# A nanobody against a Streptomycetaceae CHRD domain-containing protein

The surface this nanobody covered on its target, a CHRD domain-containing protein from Streptomycetaceae, was a patch of strands and adjoining loops rich in small residues such as alanine, threonine and proline. All structures and binding effects here came from a prediction model, so they are presumably sensible estimates, but none was measured.

Target sequence: MSRLALTPSVQPKTGTTAPLNLTAQLTAGALSGNTGVSFTNTGREVLYIQSGATATIASVQIGTTIEGQAVGPIALNLHSSAVDVIGPFPTDENQANGQIYVDFTTPANVTGVALVQNGGVF

Starting nanobody: QVQLVETGGGLVQPGGSLRLSCTASGFPFRSFFMTWYRQAPGKQRELVAVIIYDPDETNYTDSVRGRFTISRDNTKNMVYLQMNSLKPEDTAVYYCNVFGKDSWGQGTQVTVSS

Computed backbone of the complex, before any changes:
């Protein structure tokens, strides 16, 4: 099990910077041989996942415990030939190191990933 | 803490069968996906099979599909790998694991040779 560390692109507010090119980020590569992704979560991050012709399950690992027991993952069925949006992630889902882990049951079906951080609050 | 103990490995002839078992503890077993991995000499560890929550939700690497069956017993916290029609290329150390965790046991050796 290995995870590609993602660095977010910051979504700018209007009037300050150019818009993000999400297509360019998704086409820059998929998992690079990893089986999942990881990223620092501040509660403002949104993950985009592009899938090929066959769907996979995205498994969001839960980093907190309830009454000393580990909590099972959130299982999300991705759509084939589509881009799915996941997030934002509550910070109580963070691992002890402050990151979110998302693992795929069939990583080869993931053809692109992009991480976007909301640049502000309305 | 997660503890995983693999058993059932051994020496078997080509075409034979083995059933591997994994005893799991230290976590709410039925709420997690379970996996089998294998590592042949000089190769990287590879995923063999995944079982989600229910026996009907399984996936396999192509080289074992139709020959291997992963199953689980949520009342005993056990994961199984039934291996049929074994081939020399199935020779490896087999590990069970919790999907998405890095909690490896010692594994169990499977050797397929005449």
């Amino acid at each position: 099990m290995s995870r590609l560390a993602l660095t977010p692109s910051v979504q700018p507010k209007t009037g300050t910077t150019a818009p993000l090119n999400l297509t360019a980020q998704l086409t820059a590569g998929a998992l690079s041989g990893n089986t999942g992704v990881s990223f620092t979560n501040t509660g403002r991050e949104v993950l985009y996942i592009q899938s090929g012709a066959t769907a996979t399950i995205a498994s969001v690992q839960i980093g907190t415990t309830i009454e000393g027991q580990a909590v099972g993952p959130i299982a999300l069925n991705l759509h084939s030939s589509a881009v799915d949006v996941i997030g934002p992630f509550p910070t109580d889902e963070n691992q002890a190191n402050g990151q979110i882990y998302v693992d795929f049951t069939t990583p080869a079906n993931v053809t692109g990933v992009a991480l976007v951080q909301n640049g502000g609050v309305f | 803490q997660v503890q995983l103990v693999e058993t059932g490995g051994g020496l078997v002839q080509p075409g034979g069968s083995l059933r591997l078992s994994c005893t799991a503890s230290g976590f709410p077993f039925r709420s997690f996906f379970m996996t089998w991995y294998r590592q042949a000499p000089g190769k990287q560890r590879e995923l063999v099979a995944v079982i989600i929550y229910d026996p009907d939700e399984t996936n396999y690497t192509d080289s074992v599909r139709g020959r291997f069956t992963i199953s689980r017993d949520n009342t005993k916290n056990m994961v199984y790998l039934q291996m049929n029609s074994l081939k020399p290329e199935d020779t490896a150390v087999y590990y069970c694991n919790v999907f998405g965790k890095d909690s490896w046991g010692q594994g169990t050796q499977v050797t397929v040779s005449s």

Numbering is sequential along each chain and follows no antibody scheme. Each candidate carried one substitution in the binder and was compared with the reference, meaning the best design up to that point.

## CDR1 and CDR2 along the target's 69–73 loop

Y53->R in CDR2 was predicted to strengthen binding. The tyrosine had only grazed target P73 and A75, whereas arginine made a hydrogen bond to the backbone of P73. A long, flexible donor probably suited that carbonyl better than a rigid ring did. This candidate became the reference.

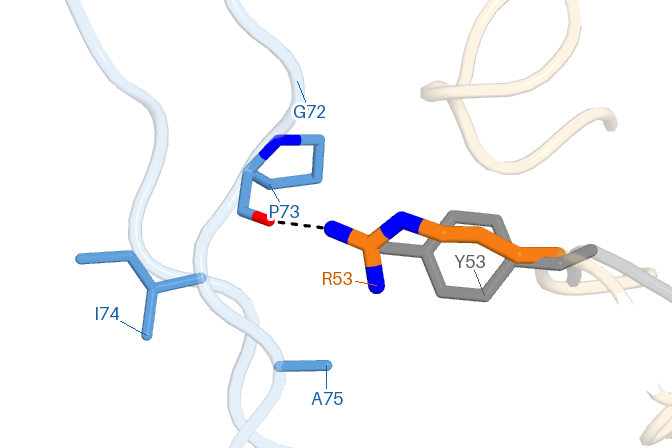
Y53->R beside target G72, P73, I74 and A75, with the old side chain in gray, the new one in orange and target residues in blue. In every panel, a dashed line is a polar contact in that particular model; the text follows the consensus of the predictions, so the two can differ.

S31->Y in CDR1 was computed to be strongly unfavorable. Serine had sat lightly against target G72 and P73, and with tyrosine the binder could not be placed reliably. The ring may have been too bulky so close to the loop.

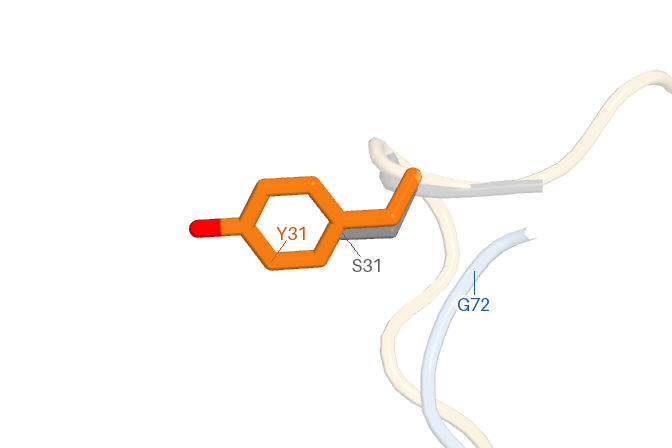
S31->Y next to target G72.

S31->T left predicted binding about the same. Threonine kept the faint contact with target G72 and P73, and binder P28 gained packing against target Q69 without evident benefit. The reference kept its serine.

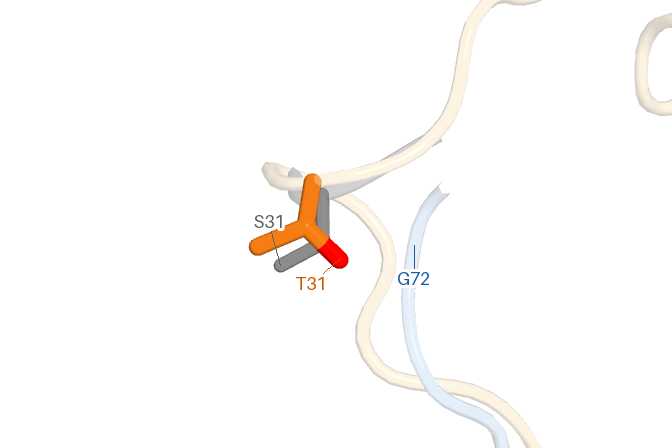
S31->T next to target G72.

R53->P was predicted to weaken binding greatly, and no dependable model of the complex emerged. Proline cannot donate the hydrogen bond that arginine made to target P73, and its constrained backbone may also have distorted CDR2.

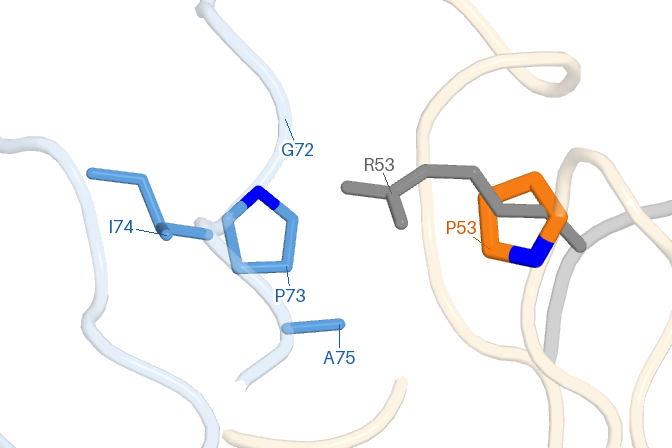
R53->P with target residues G72 through A75.

In CDR1, P28->T was computed to be highly unfavorable. Proline had rested on target A70, while the threonine variant had no convincing placement. Here the ring plausibly supplied both a small nonpolar contact and useful loop rigidity.

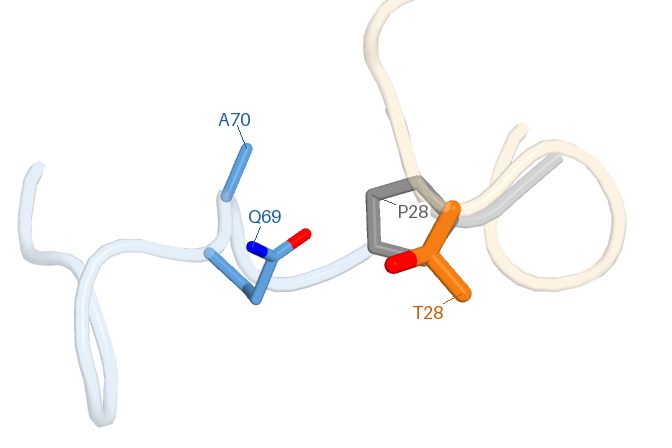
P28->T near target Q69 and A70.

S31->V was predicted to weaken binding. Serine's light touch on target G72 and P73 gave way to an uncertain binding geometry. Valine is about the size of the tolerated threonine but lacks its hydroxyl, which suggested that polarity mattered at this position.

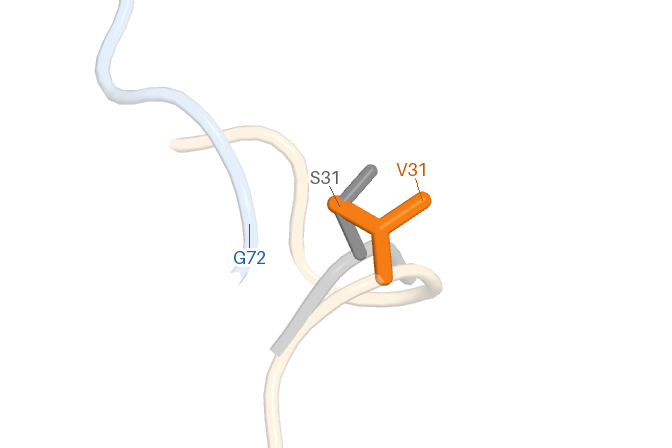
S31->V next to target G72.

## CDR2 at the target's 55–57 and 105–107 segments

N59->H was computed to be favorable. Asparagine had offered a hydrogen bond to target T106. Histidine kept that partner, added hydrogen bonds to target T105 and the backbone of A55, and packed against target A55, T56 and T105. Its ring combines a flat packing face with polar nitrogens, which likely let it bridge these threonine-bearing loops.

Contacts also appeared elsewhere: binder Y37 and L47, both in the framework, met target M1 and P107 respectively, and binder V50 met target T105. H59 joined R53 in the reference.

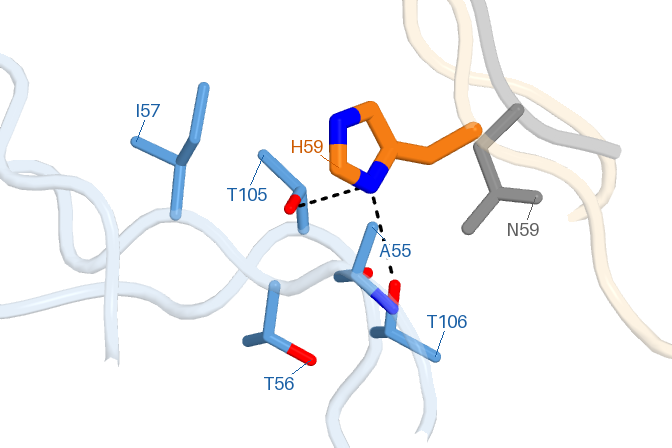
N59->H among target A55, T56, I57, T105 and T106.

## CDR1 over the target's loop and neighboring strands

S31->Q made no appreciable difference to predicted binding and was not carried forward. Glutamine brushed target A70 as well as G72 and P73, while binder Y37 lost its contact with target M1. A longer side chain was apparently acceptable if it was flexible and polar.

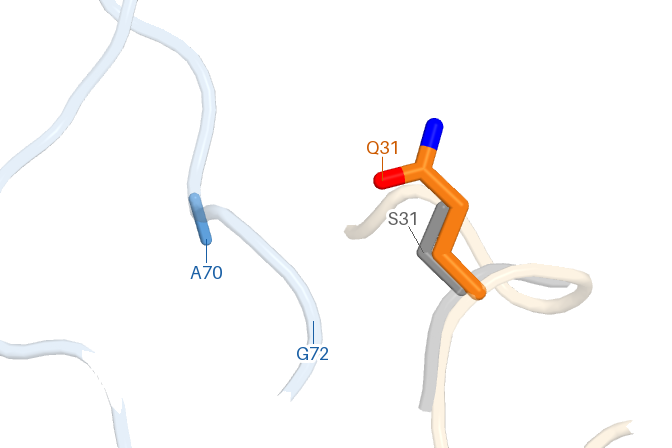
S31->Q near target A70 and G72.

A large weakening of binding was predicted for S31->H. Like serine, histidine only skimmed target G72 and P73, but binder Y37, L47 and H59 lost their packing on target M1, P107 and A55, respectively. Together with the tyrosine result, this suggested that a rigid ring here disturbed how the whole binder sat.

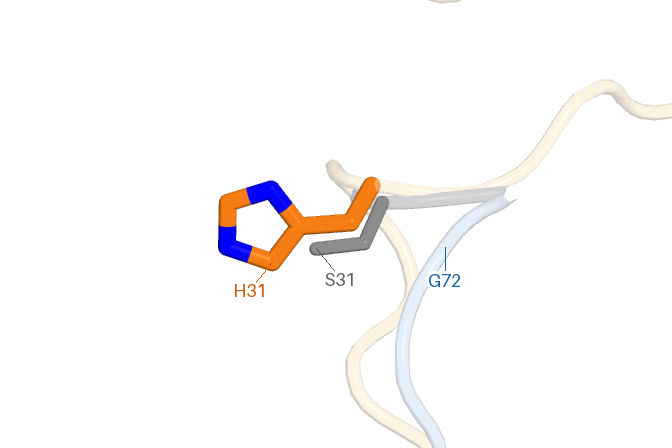
S31->H next to target G72.

F32->W was computed to be very unfavorable. Phenylalanine had lain along target A70, V71, G72 and P73, where glycine leaves the backbone accessible to a flat ring. Tryptophan yielded no trustworthy arrangement, perhaps because the larger indole did not fit that surface.

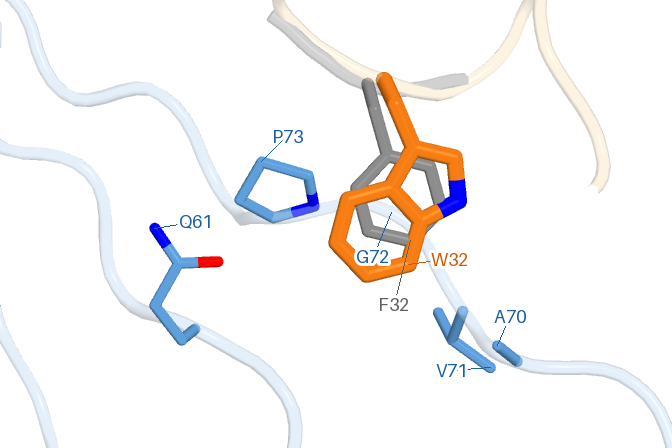
F32->W with target Q61 and A70 through P73.

F33->Y was predicted to weaken binding sharply. Phenylalanine had packed against target I57, S59, P73, A75 and T105. Tyrosine gained a hydrogen bond to target S59 but gave up I57 and A75, and binder F32 lost its packing on target P73. The new bond seemingly could not repay the lost nonpolar contact.

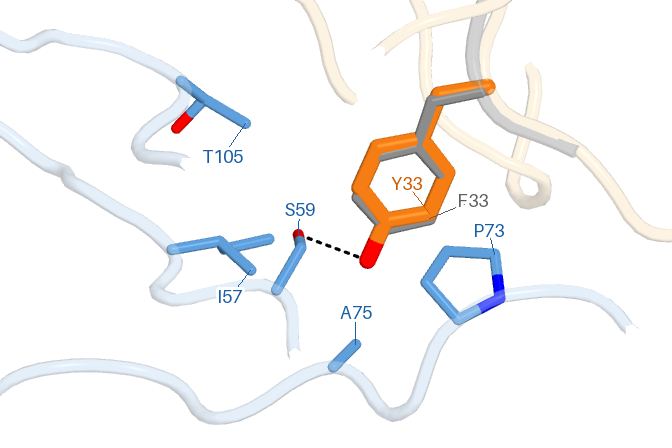
F33->Y among target I57, S59, P73, A75 and T105.

At the neighboring position, F32->Y was computed to be strongly unfavorable. Tyrosine formed a hydrogen bond to the backbone of target V71, but its packing along the loop shrank to G72, and binder Y37 came away from target M1. Again, an added hydroxyl appeared to cost more in fit than it returned.

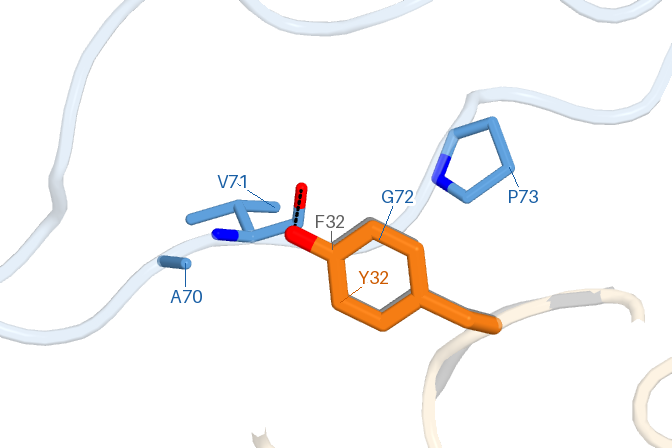
F32->Y along target A70, V71, G72 and P73.

## CDR2 around target I57 and T105

I52->T was predicted to strengthen binding. Isoleucine had packed against target I57, which the smaller threonine hardly reached. Binder H59 now packed on that residue, while binder F33 lost its contact with target P73. A smaller neighbor may have let the histidine settle closer, although the contacts alone did not clearly explain the gain. T52 was carried forward with R53 and H59.

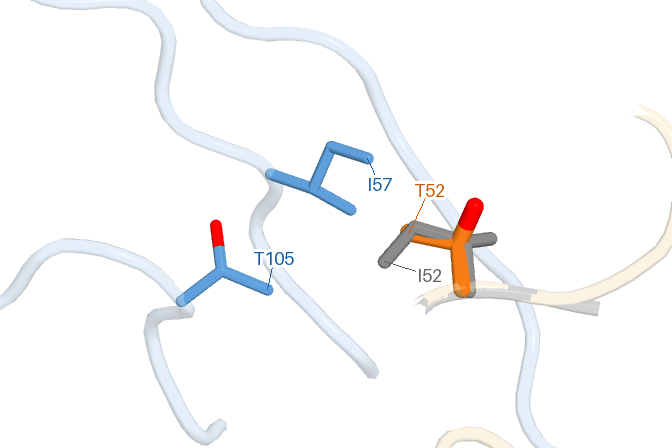
I52->T near target I57 and T105.

The reversion H59->N was computed to be highly unfavorable. Asparagine hydrogen-bonded to target T106 and the backbone of T105 and packed on T106, but it no longer reached target A55, T56 or I57. The framework contacts of binder Y37 with target M1 and binder L47 with target P107 also disappeared. This supported the idea that histidine's value lay in spanning both segments.

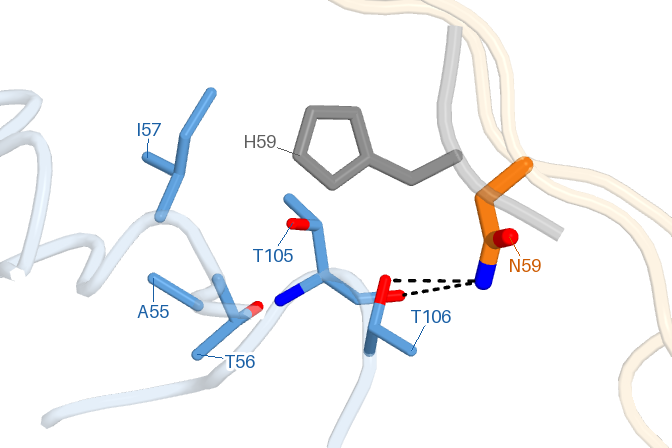
H59->N among target A55, T56, I57, T105 and T106.

## CDR1 and CDR3 on the target's strands

F33->L was predicted to weaken binding substantially. In this reference, phenylalanine packed against target I57, A75 and T105, whereas leucine made only glancing contact with target P73, A75 and T105. Hydrophobicity alone seemed insufficient without the ring's reach and flat face.

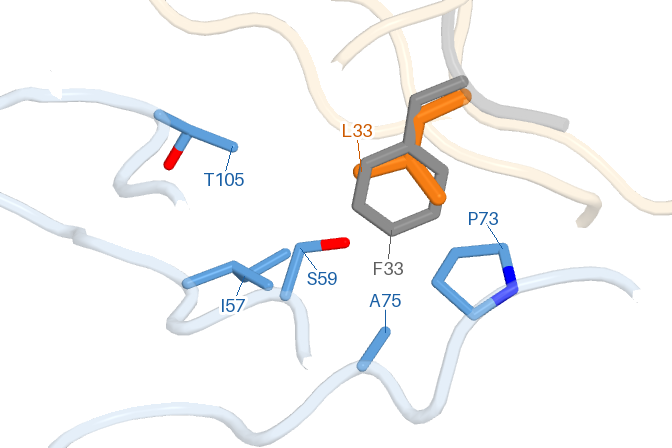
F33->L among target I57, S59, P73, A75 and T105.

In CDR3, G100->R was computed to be very unfavorable. The glycine backbone had hydrogen-bonded to target R3, and the arginine variant could not be positioned with confidence. Repulsion from target R3, crowding or the loss of a backbone shape open to glycine could each have contributed.

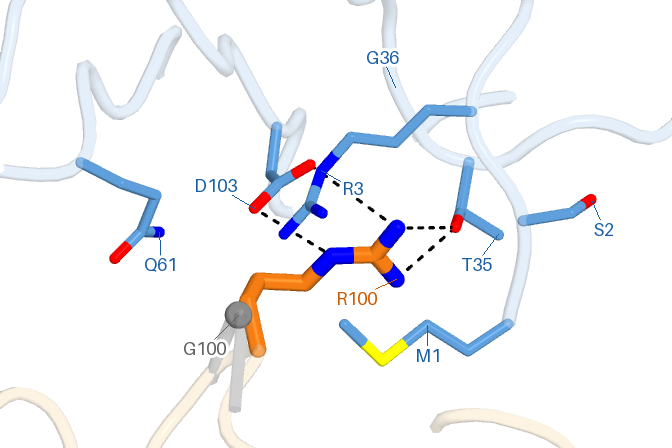
G100->R with nearby target residues including M1, R3, Q61 and D103.

For F33->R, the prediction was much weaker binding. The ring's packing on target I57, A75 and T105 gave way to a complex too uncertain to interpret. A charged side chain was probably costly to bury on this partly nonpolar patch.

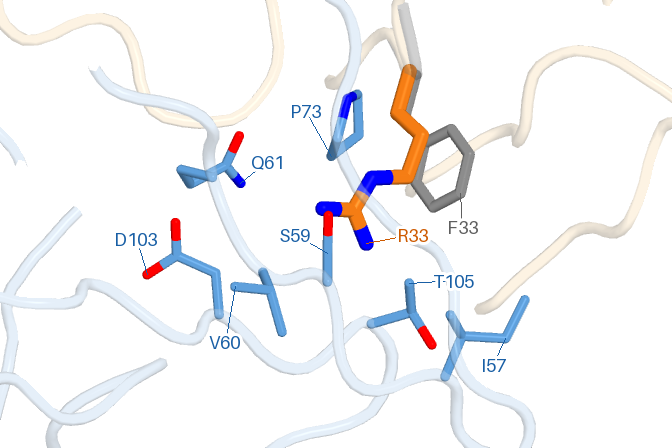
F33->R laid onto the earlier design's pose, with target residues including I57, S59, P73, D103 and T105.

## What this target wants from a binder

The best design was I52->T + Y53->R + N59->H. It was predicted to bind far more strongly than the starting nanobody, with moderate confidence in the modelled interface.

Final sequence: QVQLVETGGGLVQPGGSLRLSCTASGFPFRSFFMTWYRQAPGKQRELVAVITRDPDETHYTDSVRGRFTISRDNTKNMVYLQMNSLKPEDTAVYYCNVFGKDSWGQGTQVTVSS

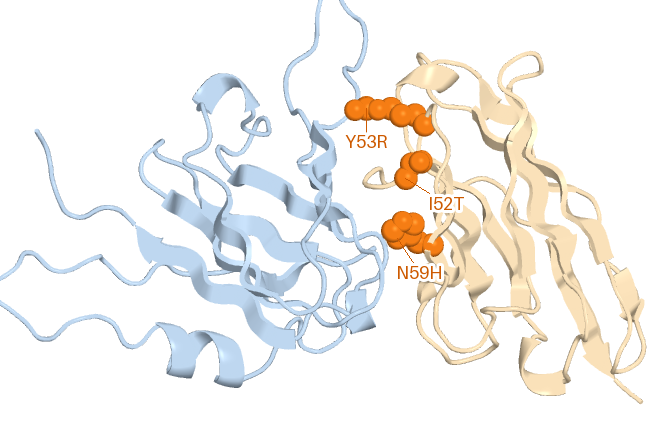
The whole final complex, with the target in pale blue, the binder in pale orange and the side chains that differ from the start as orange spheres.

The predictions favored phenylalanine at binder positions 32 and 33, the first lying along target A70 to P73 and the second covering target I57, A75 and T105. Binder F99 packed against target M1, S59 and D103 to T105, with further contacts from binder Y37, L47 and V50, though none of these was varied.

In CDR2, they favored a histidine at 59 bridging the target's 55–57 and 105–106 segments, an arginine at 53 donating a hydrogen bond to the target backbone, and threonine over isoleucine at 52. Binder P28 and G100 were each preferred to the one alternative tried, and position 31 accepted the polar, nonaromatic serine, threonine and glutamine.

The changes to avoid in the binder, according to the predictions, were aromatic rings or valine at 31, proline at 53, asparagine at 59, tryptophan at 32, leucine at 33 and arginine at 33 or 100. Even tyrosine at 32 or 33 was strongly disfavored, each time gaining a hydrogen bond while losing packing.